# Side-chain swaps in a nanobody against a ribosomal subunit interface protein

The target is a ribosomal subunit interface protein from the Bacteroidota/Chlorobiota group.

Target sequence: MTTEVTFRHFDAKKHPTLHDMALESADKFTQYHSTILSTHVEFTNEPEEKVVEFRVNANGKVVVASDNTDDFKKSLAGAEDKMIRQLKKLKTKTNNHDHERFAPETDKPEF

Starting nanobody, numbered sequentially along the chain: DVQLVESGGGLVNPGGSLRLSCAASGRTSRIKVTGWFRQAPGKEREFVVAIFRDGSTDDAVSLEGRFTISRDNAKNTVYLQINSLRPEDTAVYYCASFGGPGVKIVNDPSDYDYWGQGTLVTVSS

Co-folded model of the target and the binder:
């Protein structure tokens, strides 16, 4: 597994804890899916919002989860929660038996 | 909002190459991901390749690297280079995009907000 952390529109040295927090989030993702090939974390400083985006390759399925608030730590926590929820959904589908159709409450329409 | 128009499809011989274009117009600054999908007759739409805002890409492993995506930001156009064409590559090719916050699965066509009309690629057998 590889993890990449990038910062847009600000100097990462002025926010030294964000890099380590991003690495901690990436490590957490491996607890919720058996095959994490890569994680990319991007912090973006915009005039009105602090954006955090995770891009995770879970065994060939690439998931993007993001959040934007007035604080990078809040945005990180929000994006992390969204990613963990999605990874849990992917793990459940992978481990589910073929006998039962996927539950109709999936977020995506079947047709 | 965003309009996507594919072009460049046509009839090609096996082993040949083709470049498809996806021109974007409208509120294109909101696009985070642009991807290519294809749909062969009688089959479901399948993921081919995507390009992210930072220029990195993700492609379907089953296509063995024969499909390369690139972008010209000045023209708001994304390209799909298809090499070593095979009869099984015959399909309607679609470009699609999404943006905004939340959770999206890049390989899942149902997560894409905007779609082009499609361009037909036929590889003679």
């Amino acid at each position: 597994m590889t993890t990449e952390v990038t910062f847009r529109h600000f100097d990462a040295k002025k926010h030294p804890t964000l890099h380590d927090m991003a690495l901690e989030s990436a490590d957490k993702f491996t607890q919720y899916h058996s095959t994490i090939l890569s994680t990319h974390v991007e912090f973006t400083n915009e005039p009105e919002e602090k954006v955090v985006e995770f891009r995770v390759n879970a065994n060939g399925k690439v998931v993007v989860a993001s959040d934007n608030t007035d604080d990078f730590k809040k945005s990180l926590a929000g994006a992390e929660d969204k990613m963990i929820r999605q990874l849990k959904k992917l793990k459940t589908k992978t481990n589910n038996h073929d006998h039962e159709r996927f539950a109709p409450e999936t977020d995506k329409p079947e047709f | 909002d965003v309009q996507l128009v594919e072009s460049g499809g046509g009839l090609v011989n096996p082993g040949g190459s083709l470049r498809l274009s996806c021109a974007a117009s409208g509120r294109t600054s909101r696009i985070k991901v642009t991807g290519w999908f294809r749909q062969a007759p009688g089959k479901e739409r399948e993921f081919v390749v995507a390009i992210f805002r930072d220029g990195s890409t993700d492609d379907a492993v089953s296509l063995e690297g024969r499909f390369t995506i690139s972008r010209d930001n000045a023209k708001n156009t994304v390209y799909l280079q298809i090499n070593s064409l095979r009869p099984e590559d015959t399909a309607v090719y679609y470009c699609a995009s999404f943006g905004g916050p939340g959770v999206k699965i890049v390989n899942d066509p149902s997560d894409y907000d905007y779609w082009g009309q499609g361009t037909l690629v036929t590889v003679s057998s």

All structures and binding effects here are inferred by computation, not observed in experiments.

## Candidate 1: D58K + K104Y + I105V

In the nanobody's CDR2, Asp58 rests against target Val62. In CDR3, Lys104 makes a backbone hydrogen bond with target Val64, and Ile105 packs against target Lys61 and Gln86.

With all three swapped, predicted affinity falls sharply. Lys58 keeps its contact and Tyr104 adds packing on Val64, but Val105 only grazes its neighbors, and nanobody Lys32 loses its salt bridge to target Glu53. No single swap can be blamed yet.

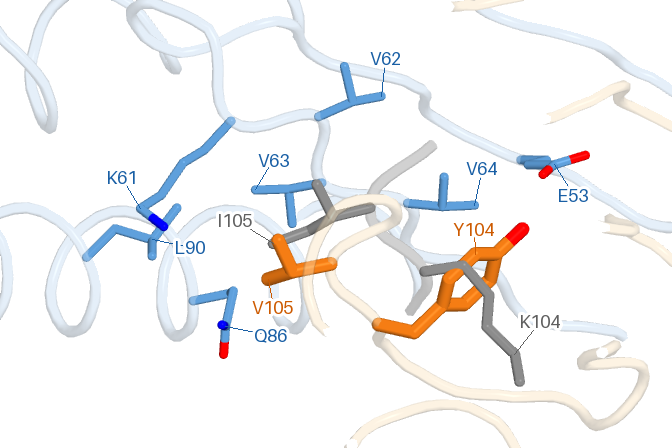
I105V and K104Y near target Lys61, Val64 and Gln86, with old side chains gray, new ones orange and target residues blue. Each close-up shows one of several predicted models, with close polar atoms joined by dashes; the description keeps to bonds found in a majority of the models.

## Candidate 2: I105V

Here only Ile105, which touches target Lys61 and helical Gln86, is shortened.

This candidate is predicted to bind better and becomes the working design. Val105 holds on to Gln86 and gives up Lys61. It may fit more easily between strand and helix, though the contacts alone don't explain the gain.

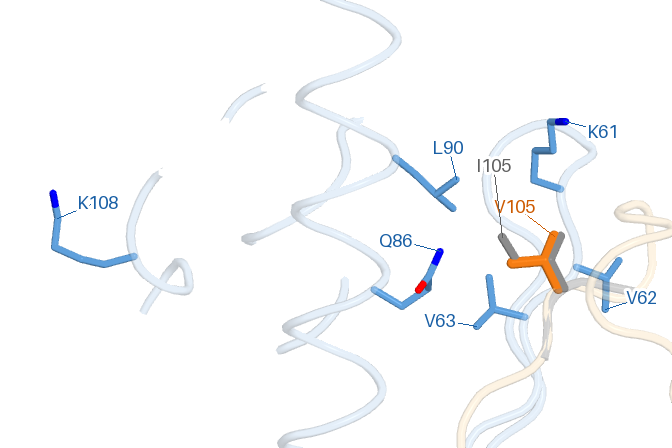
I105V beside target Lys61, Val63 and Gln86.

## Candidate 3: K104Y

Lys104, paired through its backbone with target Val64, becomes an aromatic residue.

Computed binding goes down a long way. The backbone bond survives and the ring packs on Val64, but two salt bridges disappear: nanobody Lys32 to target Glu53, and nanobody Arg53 to target Glu42. Losing a positive charge near this acidic part of the sheet may cost more than the ring returns.

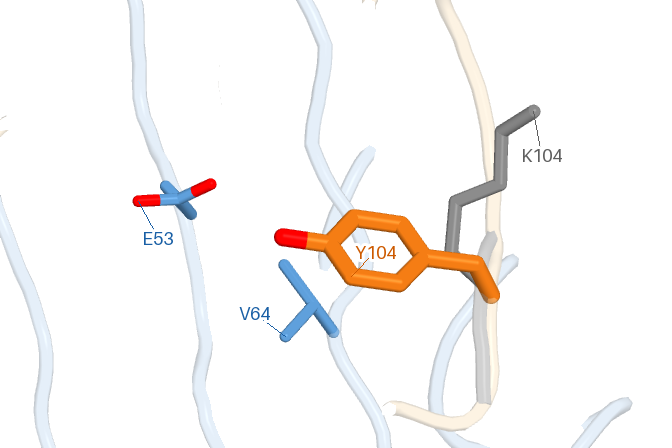
K104Y with target Glu53 and Val64.

## Candidate 4: D58K + P101G + K104Y

The swaps at Asp58 (on target Val62) and Lys104 (on Val64) are joined by one at CDR3 Pro101, which leans on target Asn68.

The result scores far below the working design. Gly101 finds no stable contact, and the same two salt bridges vanish. Glycine could loosen the loop, but K104Y alone already produces a large predicted loss.

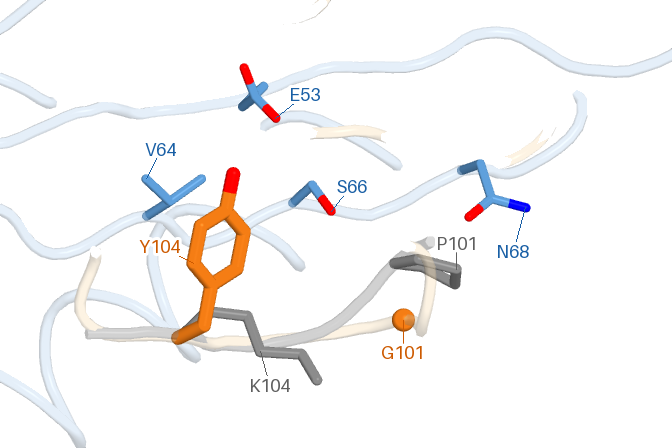
K104Y and P101G near target Val64, Ser66 and Asn68.

## Candidate 5: G102P

Gly102 in CDR3 forms a backbone hydrogen bond with target Ser66.

The proline version is expected to be a much weaker binder. That bond is gone, Pro102 only brushes the target, and the nanobody's Lys32 salt bridge breaks. Proline has no amide hydrogen and restricts the backbone, so it probably cannot adopt glycine's pairing geometry.

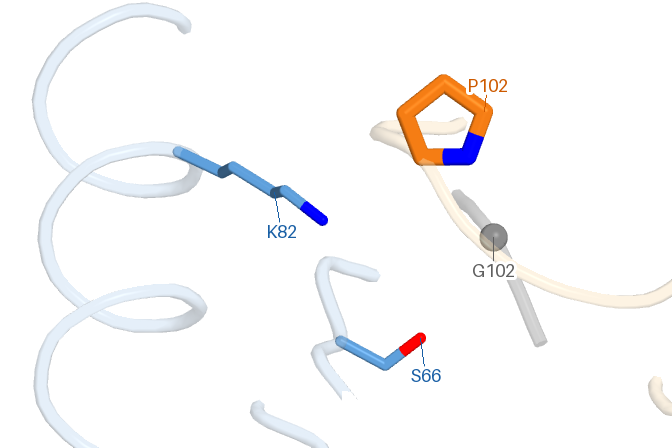
G102P next to target Ser66 and Lys82.

## Candidate 6: D58Y + K104Y + V105I

Tyrosines replace Asp58, on target Val62, and Lys104, on Val64. Val105, against target Gln86, returns to isoleucine.

Predicted affinity falls. Both tyrosines preserve the old contacts, but Ile105 makes only glancing ones and nanobody Arg53 loses target Glu42. Two of these swaps go against earlier single-swap results, so Tyr58 cannot be judged separately.

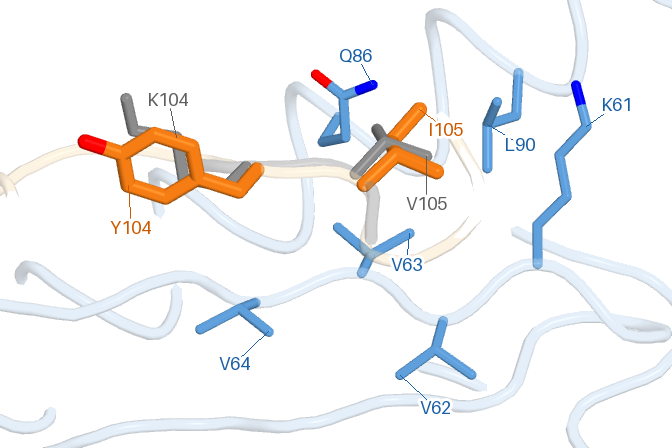
V105I and K104Y near target Val63, Val64 and Gln86.

## Candidate 7: V103M

Val103 in CDR3 packs against Lys82 and Gln86 on the target's helix.

Methionine here is predicted to bind far worse. The complex no longer settles into a reliable pose, so there are no new contacts to interpret. Plausibly the space suits a short, branched side chain and cannot hold a longer one.

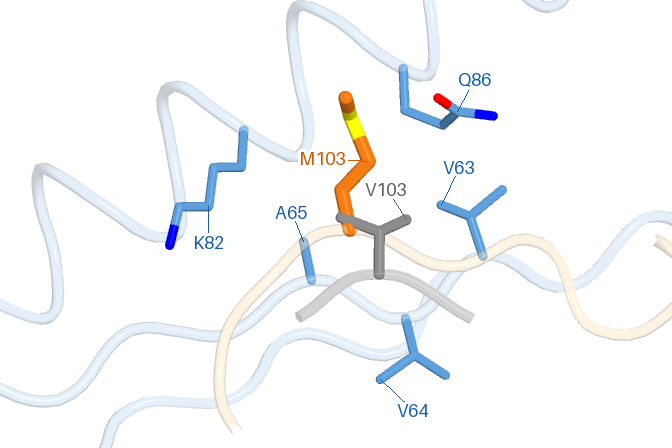
V103M among target Ala65, Lys82 and Gln86.

## Candidate 8: G102Q

Gly102, the backbone partner of target Ser66, now receives a flexible polar side chain.

Computed binding drops steeply. The Ser66 bond is lost, as are the salt bridges from nanobody Lys32 and Arg53. Glutamine has the amide hydrogen that proline lacks, so the shared problem is more likely bulk, or a backbone shape that favors glycine.

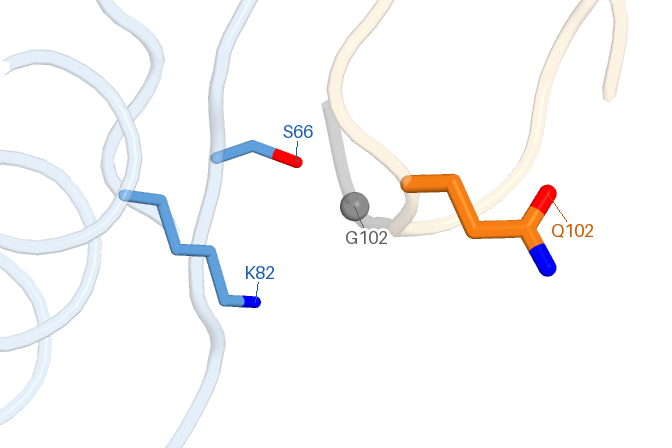
G102Q next to target Ser66 and Lys82.

## Candidate 9: R53H

Arg53 in CDR2 forms a salt bridge with target Glu42 but also sits close to the like charge of target Arg8.

Predicted affinity hardly moves, and the swap is not kept. His53 hydrogen-bonds to both residues, perhaps trading lost attraction for relief from repulsion. Nanobody Lys32 also loses its salt bridge, which suggests that this contact is dispensable.

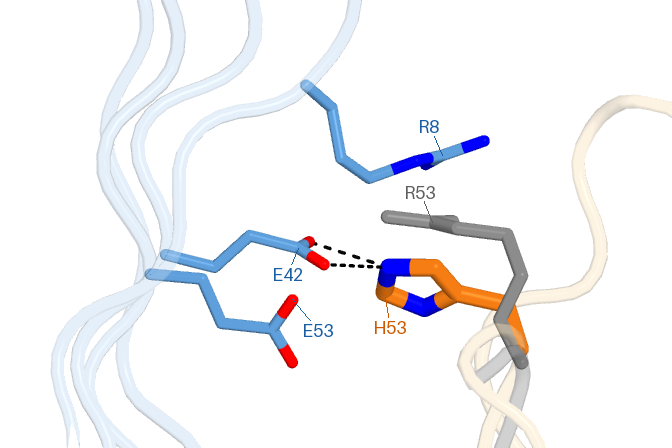
R53H with target Arg8, Glu42 and Glu53.

## Candidate 10: F52Y

Phe52 in CDR2 lies against target Arg55 and Val62. The swap adds a hydroxyl to its ring.

This one scores above the working design and takes its place. Tyr52 stays on Arg55 and loses the Val62 contact. A more polar ring may suit the arginine's surroundings, but no new hydrogen bond appears to account for the gain.

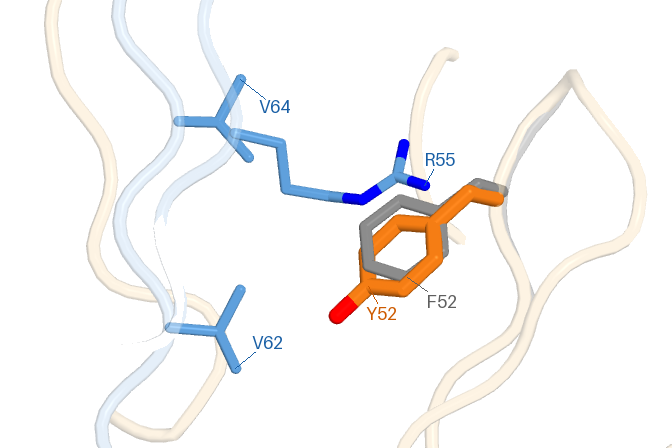
F52Y beside target Arg55, Val62 and Val64.

## Candidate 11: K32L + R53S + K104R

Lys32 in CDR1 has a salt bridge to target Glu53 and a hydrogen bond to Ser66. Arg53 lies between target Arg8 and Glu42, and Lys104 pairs with Val64.

Computed binding stays about level, so the working design stands. The pose shifts: Leu32 and Ser53 make only faint contact, Arg104 keeps the backbone bond, and nanobody Phe98 settles on Val64. Arginine seems tolerable at 104, possibly because it retains the charge, though the other swaps could mask an effect.

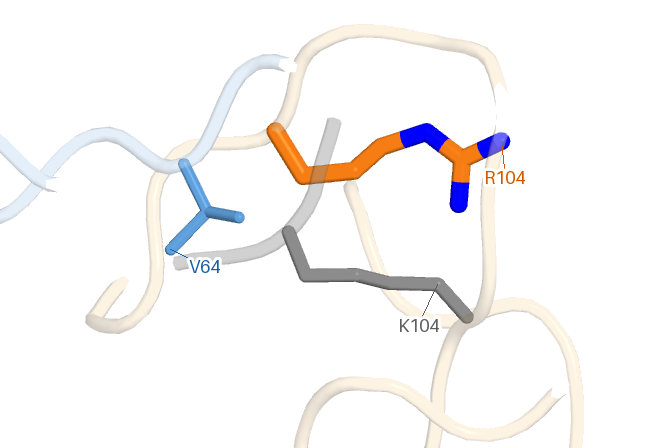
K104R with target Val64.

## Candidate 12: K104Y

Lys104, still bonded to the backbone of target Val64, is swapped with Tyr52 now present.

The candidate is expected to be a far weaker binder. Tyr104 again packs on Val64, while nanobody Val105 comes off target Gln86. No salt bridge is lost this time, so broken bridges cannot be the whole explanation. The ring may also disturb how the loop sits.

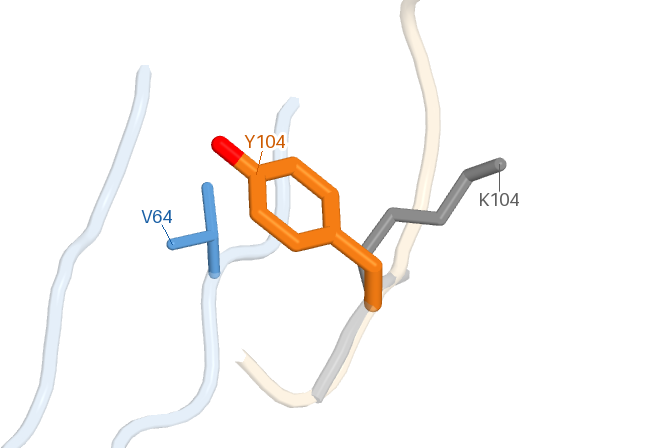
K104Y against target Val64.

## Candidate 13: R53Q

A neutral amide replaces Arg53, which is attracted to target Glu42 and repelled by Arg8.

It scores about even with the working design and is set aside. Gln53 scarcely reaches either residue. As with histidine, the outcome suggests that arginine's attraction and repulsion roughly cancel.

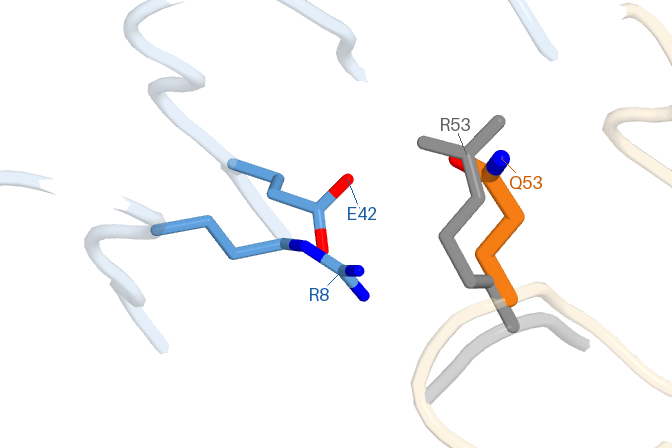
R53Q near target Arg8 and Glu42.

## Candidate 14: K32I + Y52F + F98L

Lys32 contacts target Glu53 and Ser66, Tyr52 rests on Arg55, and Phe98 in CDR3 just grazes Val64.

Together the swaps send predicted affinity far down. Ile32 and Phe52 both pack on Val64, while Leu98 has no lasting contact. Nanobody Arg53 loses target Glu42, and nanobody Asn107 loses its bond to target Gly60. The smaller residue at 98 may let the loops rearrange, but it is not tested alone.

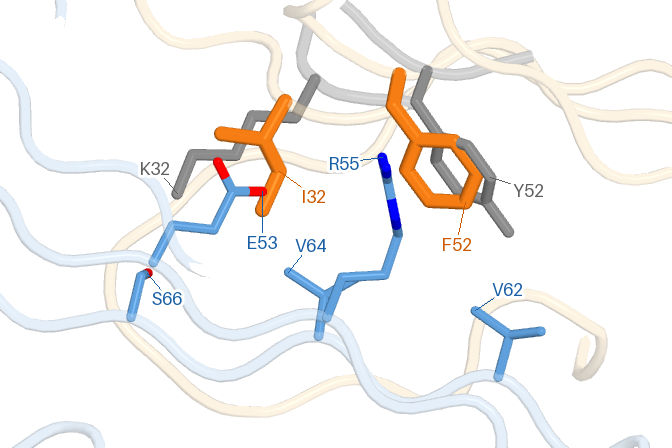
Y52F and K32I near target Glu53, Arg55 and Val64.

## Candidate 15: K32I + D58K + N107Q

Lys32 touches target Glu53 and Ser66, and Asp58 touches Val62. Asn107 in CDR3 hydrogen-bonds to the backbone of target Gly60 and Val62 and packs on Lys61.

The trio is expected to be a stronger binder, and all three swaps enter the working design. Ile32 packs on Glu53, while Lys58 and Gln107 preserve their predecessors' contacts. Nanobody Arg53 gains a salt bridge to target Glu53, and nanobody Arg30 gains one to Glu49. Better charge pairing may explain the gain, but the credit belongs to the set.

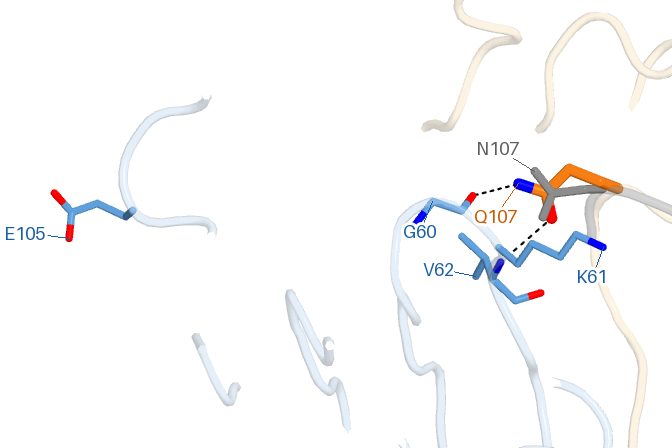
N107Q beside target Gly60, Lys61 and Val62.

## Candidate 16: Y52F

Tyr52, now touching both Arg55 and Val62 of the target, loses its hydroxyl.

Predicted affinity is essentially unchanged, and tyrosine stays. Phe52 makes the same contacts, and nanobody Ser56 regains a hydrogen bond to Arg55. The hydroxyl's earlier advantage apparently depends on its surroundings.

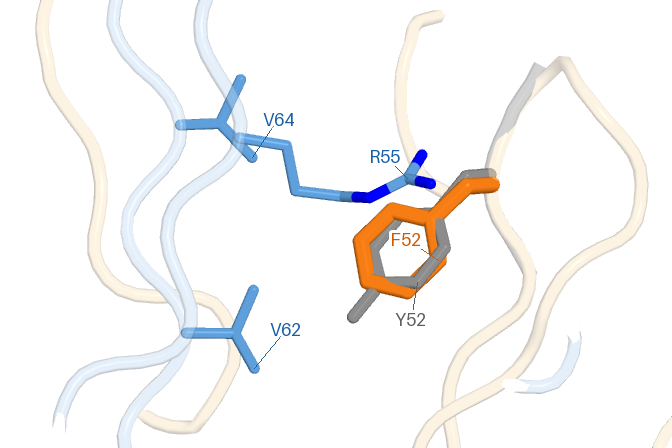
Y52F with target Arg55, Val62 and Val64.

## Candidate 17: P101G + K104Y + S110D

All three positions are in CDR3. Pro101 rests on target Asn68, Lys104 pairs with Val64, and Ser110 has no consistent partner.

This combination is predicted to bind worse. Gly101 gains backbone hydrogen bonds to target Ser66 and Lys82, Tyr104 keeps the Val64 bond, and Asp110 remains unengaged. K104Y is the likeliest cause given its solo results, though the others may contribute.

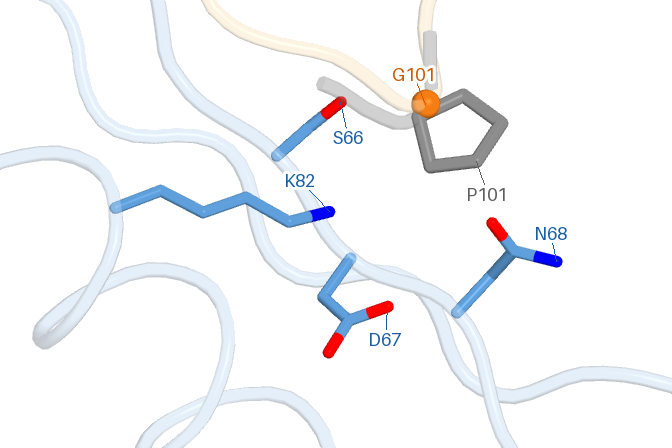
P101G near target Ser66, Asn68 and Lys82.

## Candidate 18: Q107Y

Gln107 hydrogen-bonds to the backbone of target Gly60 and Val62 while lying against Lys61.

With tyrosine, computed binding goes down. The Lys61 packing remains, but both hydrogen bonds are lost. A side-chain amide, which asparagine and glutamine share, seems to suit these exposed backbone groups better than a ring does.

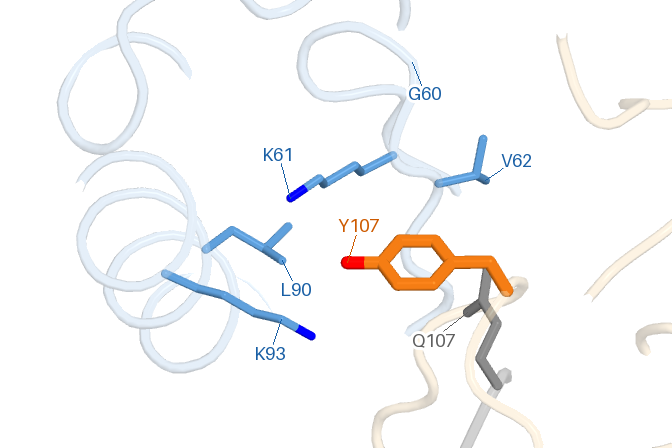
Q107Y beside target Gly60, Lys61 and Val62.

## What this target wants from a binder

The best design is candidate 15, carrying K32I + F52Y + D58K + I105V + N107Q. It is predicted to bind far better than the starting nanobody, and its interface is modelled with confidence.

Final sequence: DVQLVESGGGLVNPGGSLRLSCAASGRTSRIIVTGWFRQAPGKEREFVVAIYRDGSTKDAVSLEGRFTISRDNAKNTVYLQINSLRPEDTAVYYCASFGGPGVKVVQDPSDYDYWGQGTLVTVSS

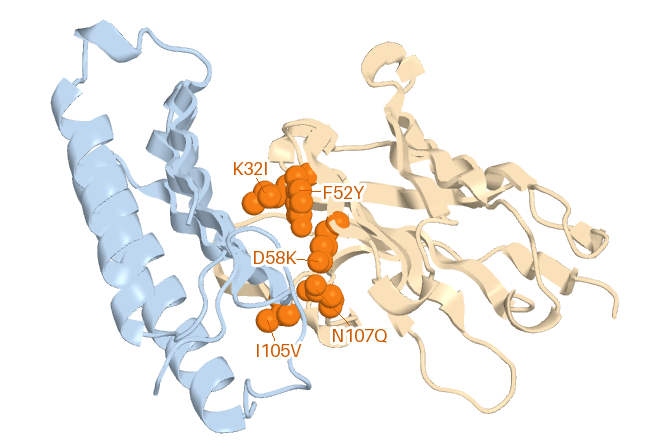
The whole final complex, with the target pale blue, the nanobody pale orange and side chains that differ from the start as orange spheres.

The predictions favor a CDR3 that runs along the target's strand, with nanobody Gly102, Lys104 and Val106 pairing backbone to backbone with target Ser66, Val64 and Val62. They favor glycine at 102 and compact valines at 103 and 105, facing the helix that carries target Lys82 and Gln86. Position 104 appears to suit a long, positive side chain, and 107 an amide that can reach the backbone of target Gly60 and Val62.

Outside CDR3, the models keep an aromatic ring at nanobody position 52 against target Arg55, which also forms a salt bridge with nanobody Asp54. Position 53 accepts several polar residues. Ile32 and Lys58 are favored only as part of a set with Gln107.

The swaps the predictions argue against are proline or glutamine at 102, methionine at 103, and tyrosine at 104 or 107. Added bulk along this stretch of CDR3 tends to lower predicted affinity, even when it creates a new contact.